# Designing a minibinder for an acyl-CoA thioesterase

An exposed β-strand edge poses a particular chemical problem. Its backbone offers hydrogen bonds, but a binder must displace water to make them while accommodating the surrounding side chains, which here include arginines and aromatic rings. The target is an acyl-CoA thioesterase from Desulfarculaceae, and the binder is a 67-residue miniprotein.

Target sequence: MSPRASDNRPHPLSLFRFNLEFRPRFSDLDPLGRVSNSRFFTYFEEARLAYLSHLGLSTAGGEERCLLVQRDTCRYQLPVQHHHLVQVYLRTADWGRRSFSFRYVLWLPEEDLLAAEGITKVSCFNPATGRACDLPEEYLAAMRAYERAEGESGD

Starting binder: RSREDLSFAELEFLLNGDVEISLEELFEQVAQLQEKHPRSEVELQLEGNIARIYIDGELVYVYRLRR

In silico complex, binder last:
């Protein structure tokens, strides 16, 4: 086993096949001119919607099963400025019968730097009863197939 | 879940009563902590009505969100 640095730590983006790219809006900025900490959660939410749409999955409720954010976590590394190009990388993991997680990396590609990481734990519930229920098999199948695909992820 | 799984900050929260905070105040607190700890990693976790703030992996604050 080689102790070389390149052999010891994979690139932060190595597990991700999906991203959303944008520049911060002026309305995202706090009074100090940086993207407000609350907006990082909004960016993650936009990425979730784009990911599910990309897989052809509905993000709206209206069936007997709805997705609920159970826990939402952001780890702040670097401030994000108005001039930054932002990429939010997103994957799913921890697939269970009733829950799964989204995992994120907020990347600044022009700087080649990680600005934040996030995790959203999602669970399924029946809106009529308000009780936990099984995830639709369609969702689990699509997400697991996507994350296991042998496609190219940036090279 | 047992009391033995609670951090010091979680135990202090329970013993000192309800420390309530708005979302606006919570994010201001996170920003202030980043300024005071510029070389530290600040993590915010939201679960139900509970907000947890970690600094370099150590739980420092637990708040109840008021809406």
């Amino acid at each position: 086993m080689s102790p070389r640095a390149s052999d010891n730590r994979p690139h932060p983006l190595s597990l991700f096949r999906f991203n959303l790219e944008f520049r911060p809006r002026f309305s995202d900025l706090d009074p100090l001119g940086r993207v407000s900490n609350s907006r990082f959660f909004t960016y993650f939410e936009e990425a979730r919607l784009a990911y599910l749409s990309h897989l052809g999955l509905s993000t709206a409720g209206g069936e007997e099963r709805c997705l609920l954010v159970q826990r939402d976590t952001c780890r702040y590394q670097l401030p994000v400025q108005h001039h930054h190009l932002v990429q939010v990388y997103l994957r799913t993991a921890d697939w269970g019968r009733r829950s799964f997680s989204f995992r994120y990396v907020l990347w600044l590609p022009e700087e080649d730097l990680l600005a934040a990481e996030g995790i959203t734990k999602v669970s399924c519930f029946n809106p009529a009863t308000g009780r936990a229920c099984d995830l639709p098999e369609e969702y689990l199948a699509a997400m697991r197939a996507y994350e296991r695909a042998e496609g190219e992820s940036g090279d | 879940r047992s009391r033995e799984d609670l951090s010091f900050a979680e135990l202090e929260f329970l013993l000192n009563g309800d420390v309530e905070i708005s979302l606006e105040e919570l994010f201001e607190q996170v920003a202030q902590l980043q300024e005071k700890h510029p070389r530290s990693e600040v993590e915010l976790q939201l679960e139900g009505n509970i907000a947890r703030i970690y600094i370099d992996g150590e739980l420092v604050y637990v708040y109840r969100l008021r809406r």

Every structure and outcome here comes from computation, with no laboratory measurement behind it.

In the starting model, the binder's first strand lies along the target's strand, with backbone hydrogen bonds from binder V42, L44 and L46 to target Y76, C74 and D72, respectively. The binder's second helix brings F27, V30 and Q34 against the neighbouring surface. Each variant is compared with the working design, meaning the best so far.

## 1. F27Q and E43D

Problem: How do F27Q and E43D alter the way the binder recognises the target?

Solution: Predicted recognition worsens sharply, so the starting design stays. Binder F27 rests against target N37, S38 and F41, while binder E43 lies along target T73 and R75. The variant cannot be placed reliably. Glutamine lacks the ring's broad nonpolar face and aspartate has less reach than glutamate, so either mutation may cost packing.

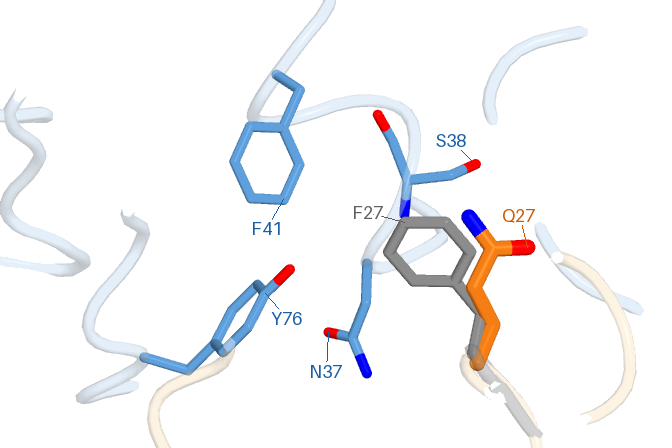
F27Q near target N37, S38, F41 and Y76, with the variant overlaid on the earlier pose, the old side chain gray, the new one orange and target residues blue. Each close-up shows one of several predicted models, with close polar atoms joined by dashes; a bond that most other predictions lack is treated as absent in the text.

## 2. F27M, L44M and E47K

Problem: Are F27M, L44M and E47K worth making?

Solution: Probably not; binding is predicted to fall steeply, and they are dropped. Binder F27 and L44 both touch target F41, and binder E47 forms a salt bridge with target R71. No dependable pose emerges after mutation. Flexible methionines may fit less snugly, and lysine may repel the arginine.

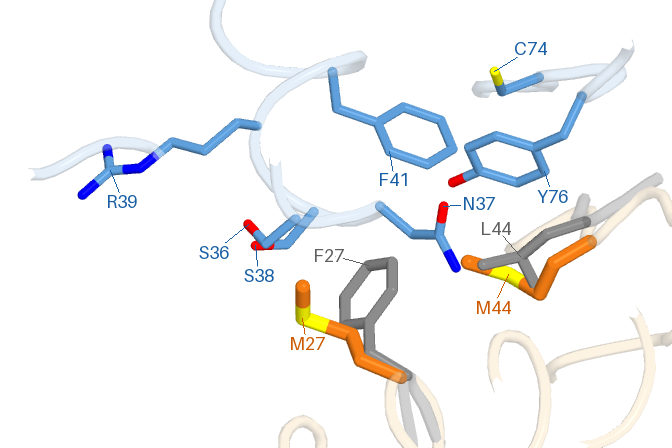
F27M and L44M overlaid on the earlier pose, near target N37, S38, F41 and C74.

## 3. E41K and V42T

Problem: With E41K and V42T, is binding tightened or loosened?

Solution: Greatly loosened, by the look of the prediction, so neither is kept. Binder E41, in the loop before the strand, pairs with target R75 but also sits near the like charge of target E117. Binder V42 bonds through its backbone to target Y76. The variant's placement is uncertain. A positive charge beside target R75 could be responsible, as could threonine's added polarity.

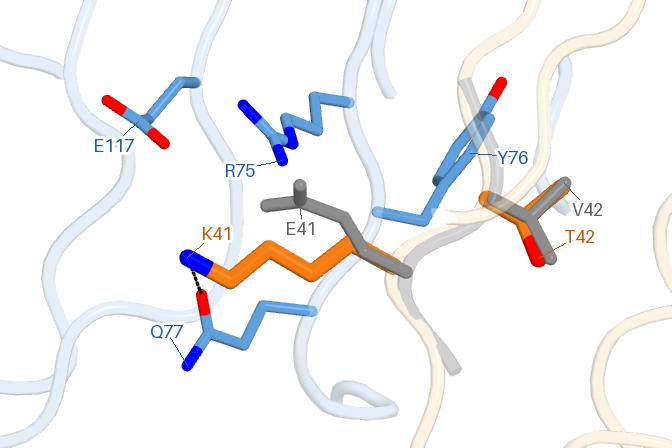
E41K and V42T with target R75, Y76, Q77 and E117.

## 4. Q34M, L44F and E47A

Problem: What do Q34M, L44F and E47A do to recognition?

Solution: It becomes much worse in the model, and the variant is set aside. Binder residue 34 trades a hydrogen bond to target N37 for packing against target Y76. Binder F44 retains the contact with target F41 and the backbone bond to target C74. Binder A47 loses the salt bridge to target R71 and only grazes target Q70. The lost polar interactions are plausible causes, though the larger ring may contribute.

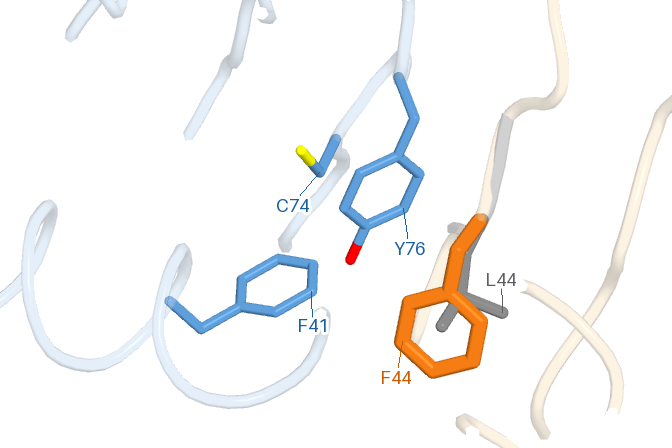
L44F with target F41, C74 and Y76.

## 5. F27L and E43L

Problem: Would F27L with E43L be worthwhile?

Solution: Probably not; a large loss of binding is predicted, and the working design stands. The binder no longer settles convincingly on the target. Leucine may cover target N37, S38 and F41 less fully than binder F27 does. At binder position 43, it puts a hydrocarbon beside the polar target residues T73 and R75.

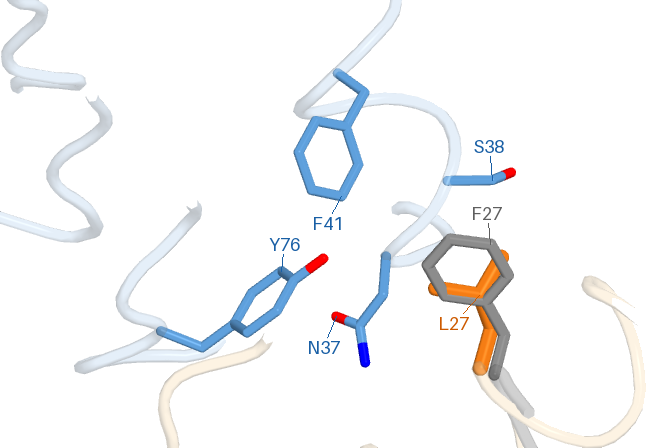
F27L with target N37, S38, F41 and Y76.

## 6. S7T and Q45E

Problem: Do S7T and Q45E tighten or loosen binding?

Solution: They tighten it, according to the prediction, and both enter the working design. Binder loop residue 7 has no lasting target contact in either form. Binder residue 45 lies against target R71 before and after, and binder E41 gains contact with target Q77. A negative charge beside the arginine is the likelier explanation, although the mutations are not tested separately.

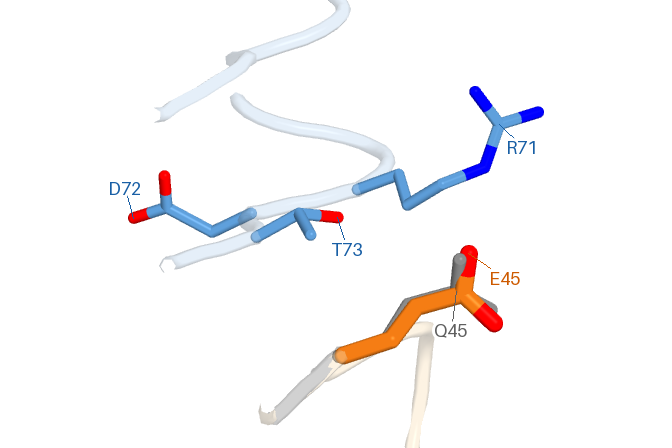
Q45E with target R71, D72 and T73.

## 7. E35I, L44W and E47Q

Problem: How does recognition respond to E35I, L44W and E47Q?

Solution: It is predicted to deteriorate badly, so none is retained. In the working design, binder E35 and E47 form salt bridges with target R34 and R71, respectively. The variant removes both charges and has no trustworthy pose. Tryptophan may also be too bulky where binder L44 meets target F41.

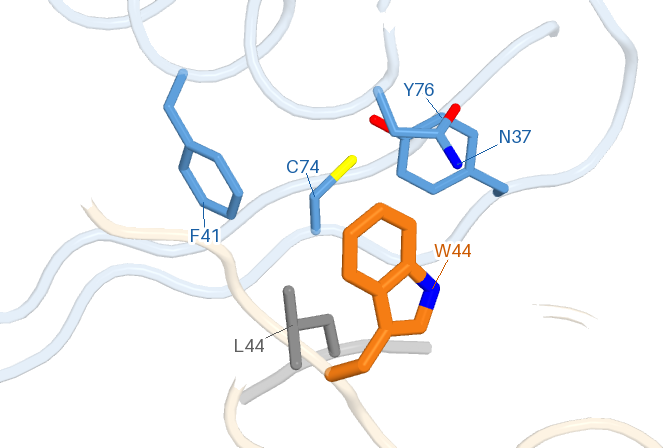
L44W with target N37, F41, C74 and Y76.

## 8. V30A, L44Y and L46Q

Problem: Is there a case for V30A, L44Y and L46Q?

Solution: Probably not; computed binding drops far, and they are discarded. Binder V30 nestles against target N37 and Y76, while binder L44 and L46 touch target F41 and pair with the target's strand. The variant's position is unresolved. Alanine may leave a gap, while tyrosine and glutamine bring polar groups into nonpolar packing.

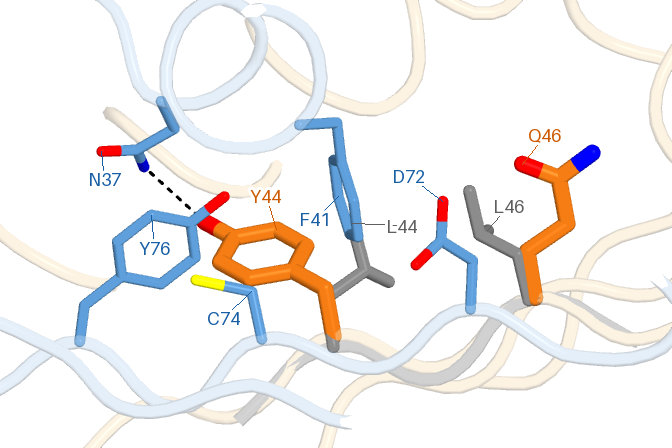
L44Y and L46Q with target N37, F41, D72, C74 and Y76.

## 9. F27Y, A31G and E47Y

Problem: With F27Y, A31G and E47Y, is binding tighter or looser?

Solution: Much looser, as modelled, so the working design stays. Binder Y27 keeps phenylalanine's contacts. Binder G31 brushes target R34 and N37, where alanine brushes only the latter. Binder Y47 lies against target Q70 and R71 without the old salt bridge, although binder E45 gains one to that arginine. These contacts do not readily explain so large a loss; a buried hydroxyl or a helix weakened by glycine might.

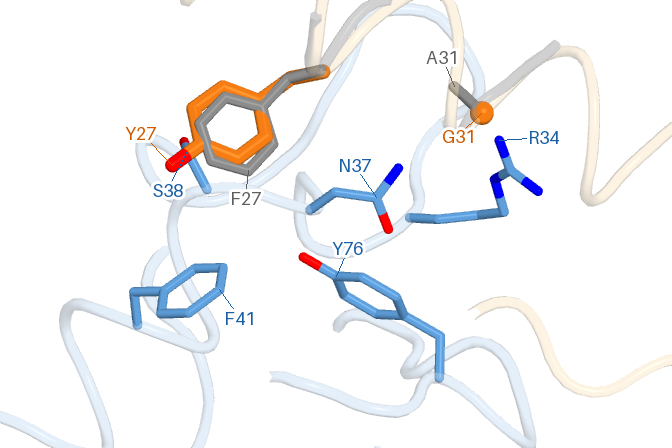
F27Y and A31G with target R34, N37, S38, F41 and Y76.

## 10. A31S, E41V and R67Q

Problem: How do A31S, E41V and R67Q change recognition?

Solution: Predicted recognition improves, and all three are carried forward. Binder S31 turns a glancing contact with target N37 into a hydrogen bond. Binder V41 still packs against target R75 and Q77, but gives up glutamate's salt bridge to the former and hydrogen bond to the latter. Binder residue 67 makes no consistent contact either way. The serine's bond may help, as may having less charge to strip of water at position 41, but the credit cannot be divided.

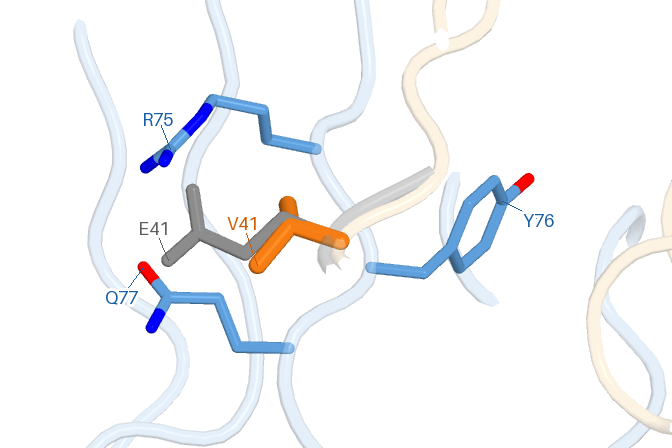
E41V with target R75, Y76 and Q77.

## 11. S2P, L15I and H37Y

Problem: Are S2P, L15I and H37Y worth adopting?

Solution: Not for binding; little change is expected, and they are left out. Binder positions 2 and 37 lie in loops and position 15 in the first helix. None holds a contact with the target before or after, which probably explains the result.

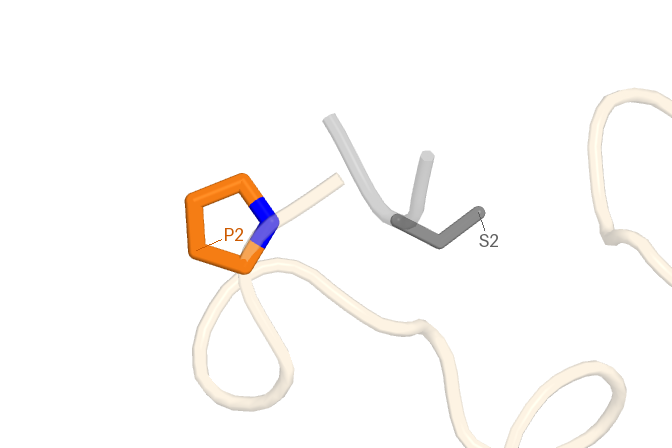
S2P, with the old binder overlaid on the new pose and no target residue near enough to draw.

## 12. L14Y, D18A and I21V

Problem: Do L14Y, D18A and I21V strengthen or weaken binding?

Solution: Seemingly neither, in the prediction, so the working design is unchanged. The mutations add a ring to the binder's first helix and remove a charge and a methyl group from the following loop. Neither the old nor the new residues steadily engage the target.

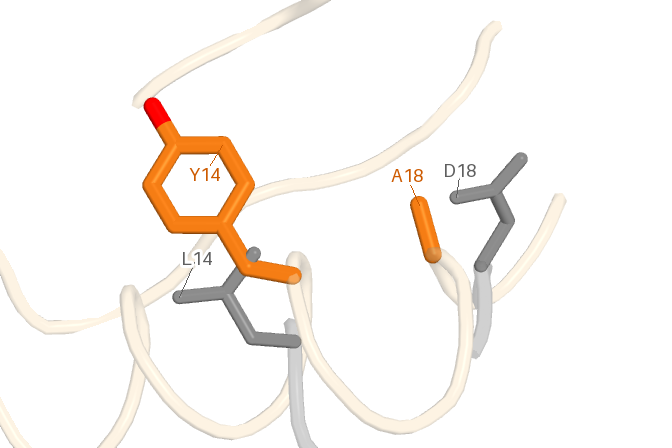
L14Y and D18A, with no target residue close enough to show.

## 13. E35Y, E43Y and E45W

Problem: What happens to recognition with E35Y, E43Y and E45W?

Solution: It worsens greatly in the calculation, and the variant is rejected. In the working design, binder E35 and E45 form salt bridges with target R34 and R71, respectively, while binder E43 lies against target T73 and R75. With aromatic replacements, no reliable arrangement is found. Lost charge pairing, added bulk or both may be responsible.

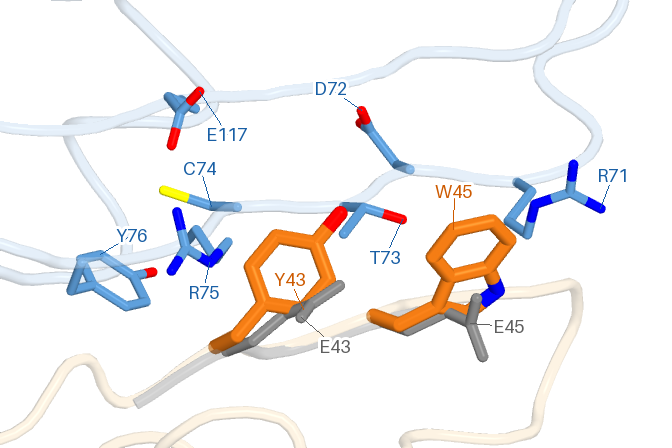
E43Y and E45W overlaid on the earlier pose, with target R71 through Y76 and E117.

## 14. S2P, D18A and V19A

Problem: Is anything gained from S2P, D18A and V19A?

Solution: Not in binding, which is predicted to stay about level, so they are not kept. These binder loop positions lack persistent target contacts in both designs. Stiffening one and trimming the others apparently matters little to the interface.

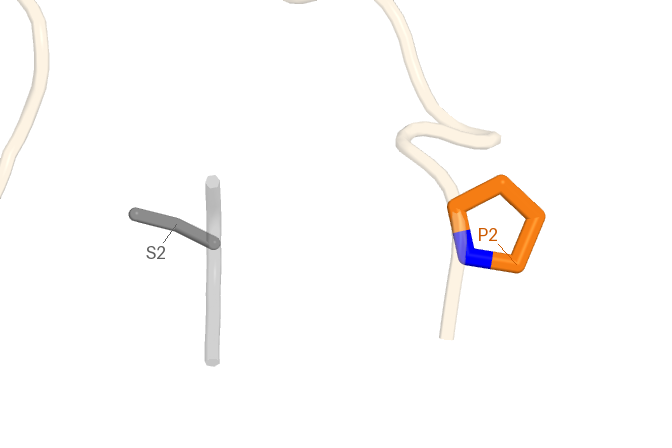
S2P, with the old binder laid onto the new pose and no target residue within drawing range.

## 15. R3L and E4S

Problem: With R3L and E4S, is binding tightened or loosened?

Solution: Neither, by the look of the model, and the working design remains. These residues near the binder's amino terminus form no stable target contact, with or without their charges. Packing against target T73 passes from binder E43 to E45, with no evident consequence.

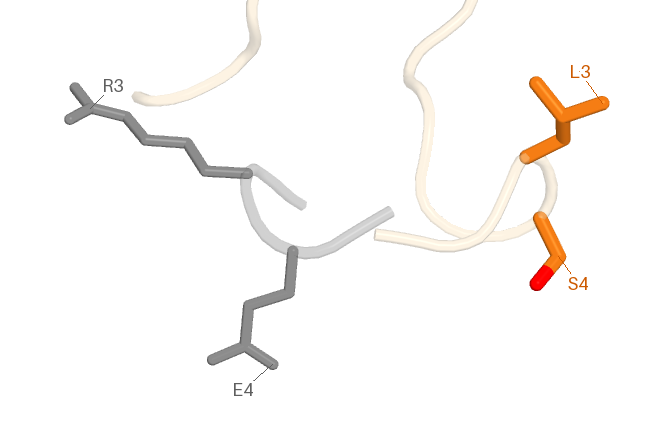
R3L and E4S, with the old binder overlaid on the new pose and no target residue close enough to draw.

## 16. V30Y, S31H and V41H

Problem: How do V30Y, S31H and V41H affect recognition?

Solution: Modelled recognition is far poorer, so they are dropped. Binder V30 touches target N37 and Y76, binder S31 hydrogen-bonds to target N37, and binder V41 meets target R75 and Q77. Replacing these compact residues with rings leaves the pose undetermined, possibly because they crowd the interface.

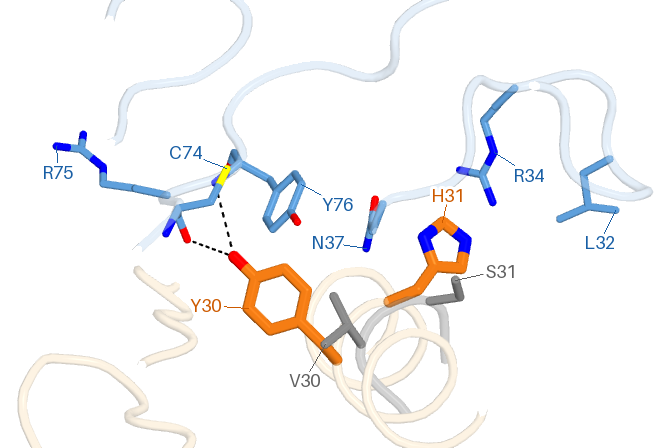
V30Y and S31H with target L32, R34, N37 and Y76.

## 17. L14Y and I21V

Problem: Are L14Y and I21V worth making on their own?

Solution: Not for binding; no real change is expected, and neither is adopted. Both binder positions again lack sustained target contact. The result matches variant 12, suggesting that D18A is not masking an effect there.

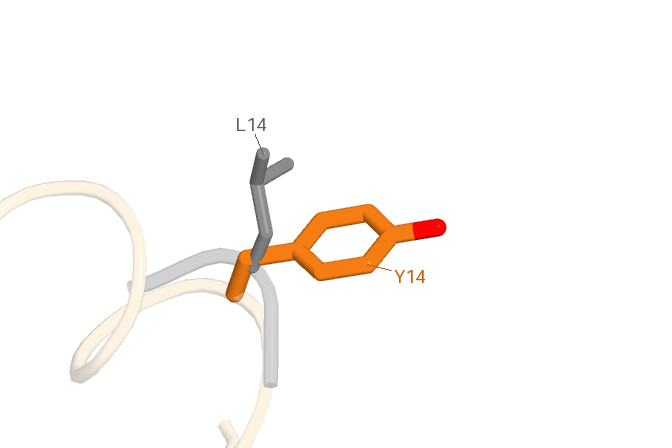
L14Y, with no target residue near enough to show.

## What this target wants from a binder

The best design is variant 10, which carries S7T, A31S, E41V, Q45E and R67Q. It is predicted to bind far better than the start, with a confidently modelled interface.

Final binder: RSREDLTFAELEFLLNGDVEISLEELFEQVSQLQEKHPRSVVELELEGNIARIYIDGELVYVYRLRQ

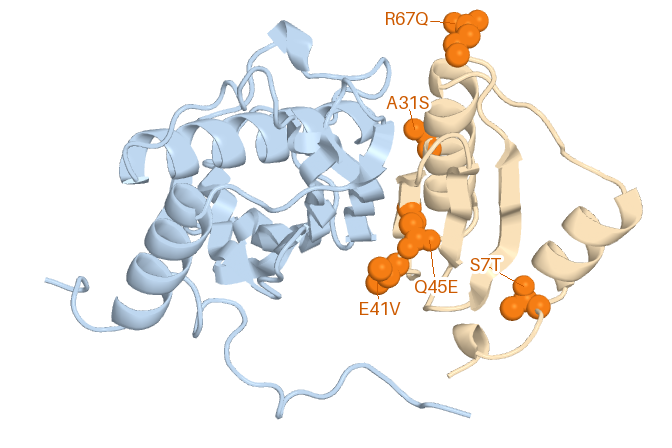
The whole final complex, with the target pale blue, the binder pale orange and side chains that differ from the start as orange spheres.

The predictions favor a binder strand whose V42, L44 and L46 pair by backbone with target Y76, C74 and D72. Beside it, they favor nonpolar packing, with binder F27 and L44 against target F41, and a compact V30 against target Y76.

Around that core, the favored design places glutamates at binder positions 45 and 47 for target R71, at 35 for target R34, and at 43 alongside target T73 and R75. Binder S31 and Q34 supply hydrogen bonds to target N37. Binder position 41 need not be acidic, since valine serves there in the best design.

The models argue against combinations that replace binder F27 or L44, strip the glutamates from the strand or position 35, put lysine beside target arginines, or introduce rings at binder positions 30, 31 and 41. Because the mutations come in groups, each positional preference is an inference. Variants that alter only positions outside the interface leave predicted binding about the same.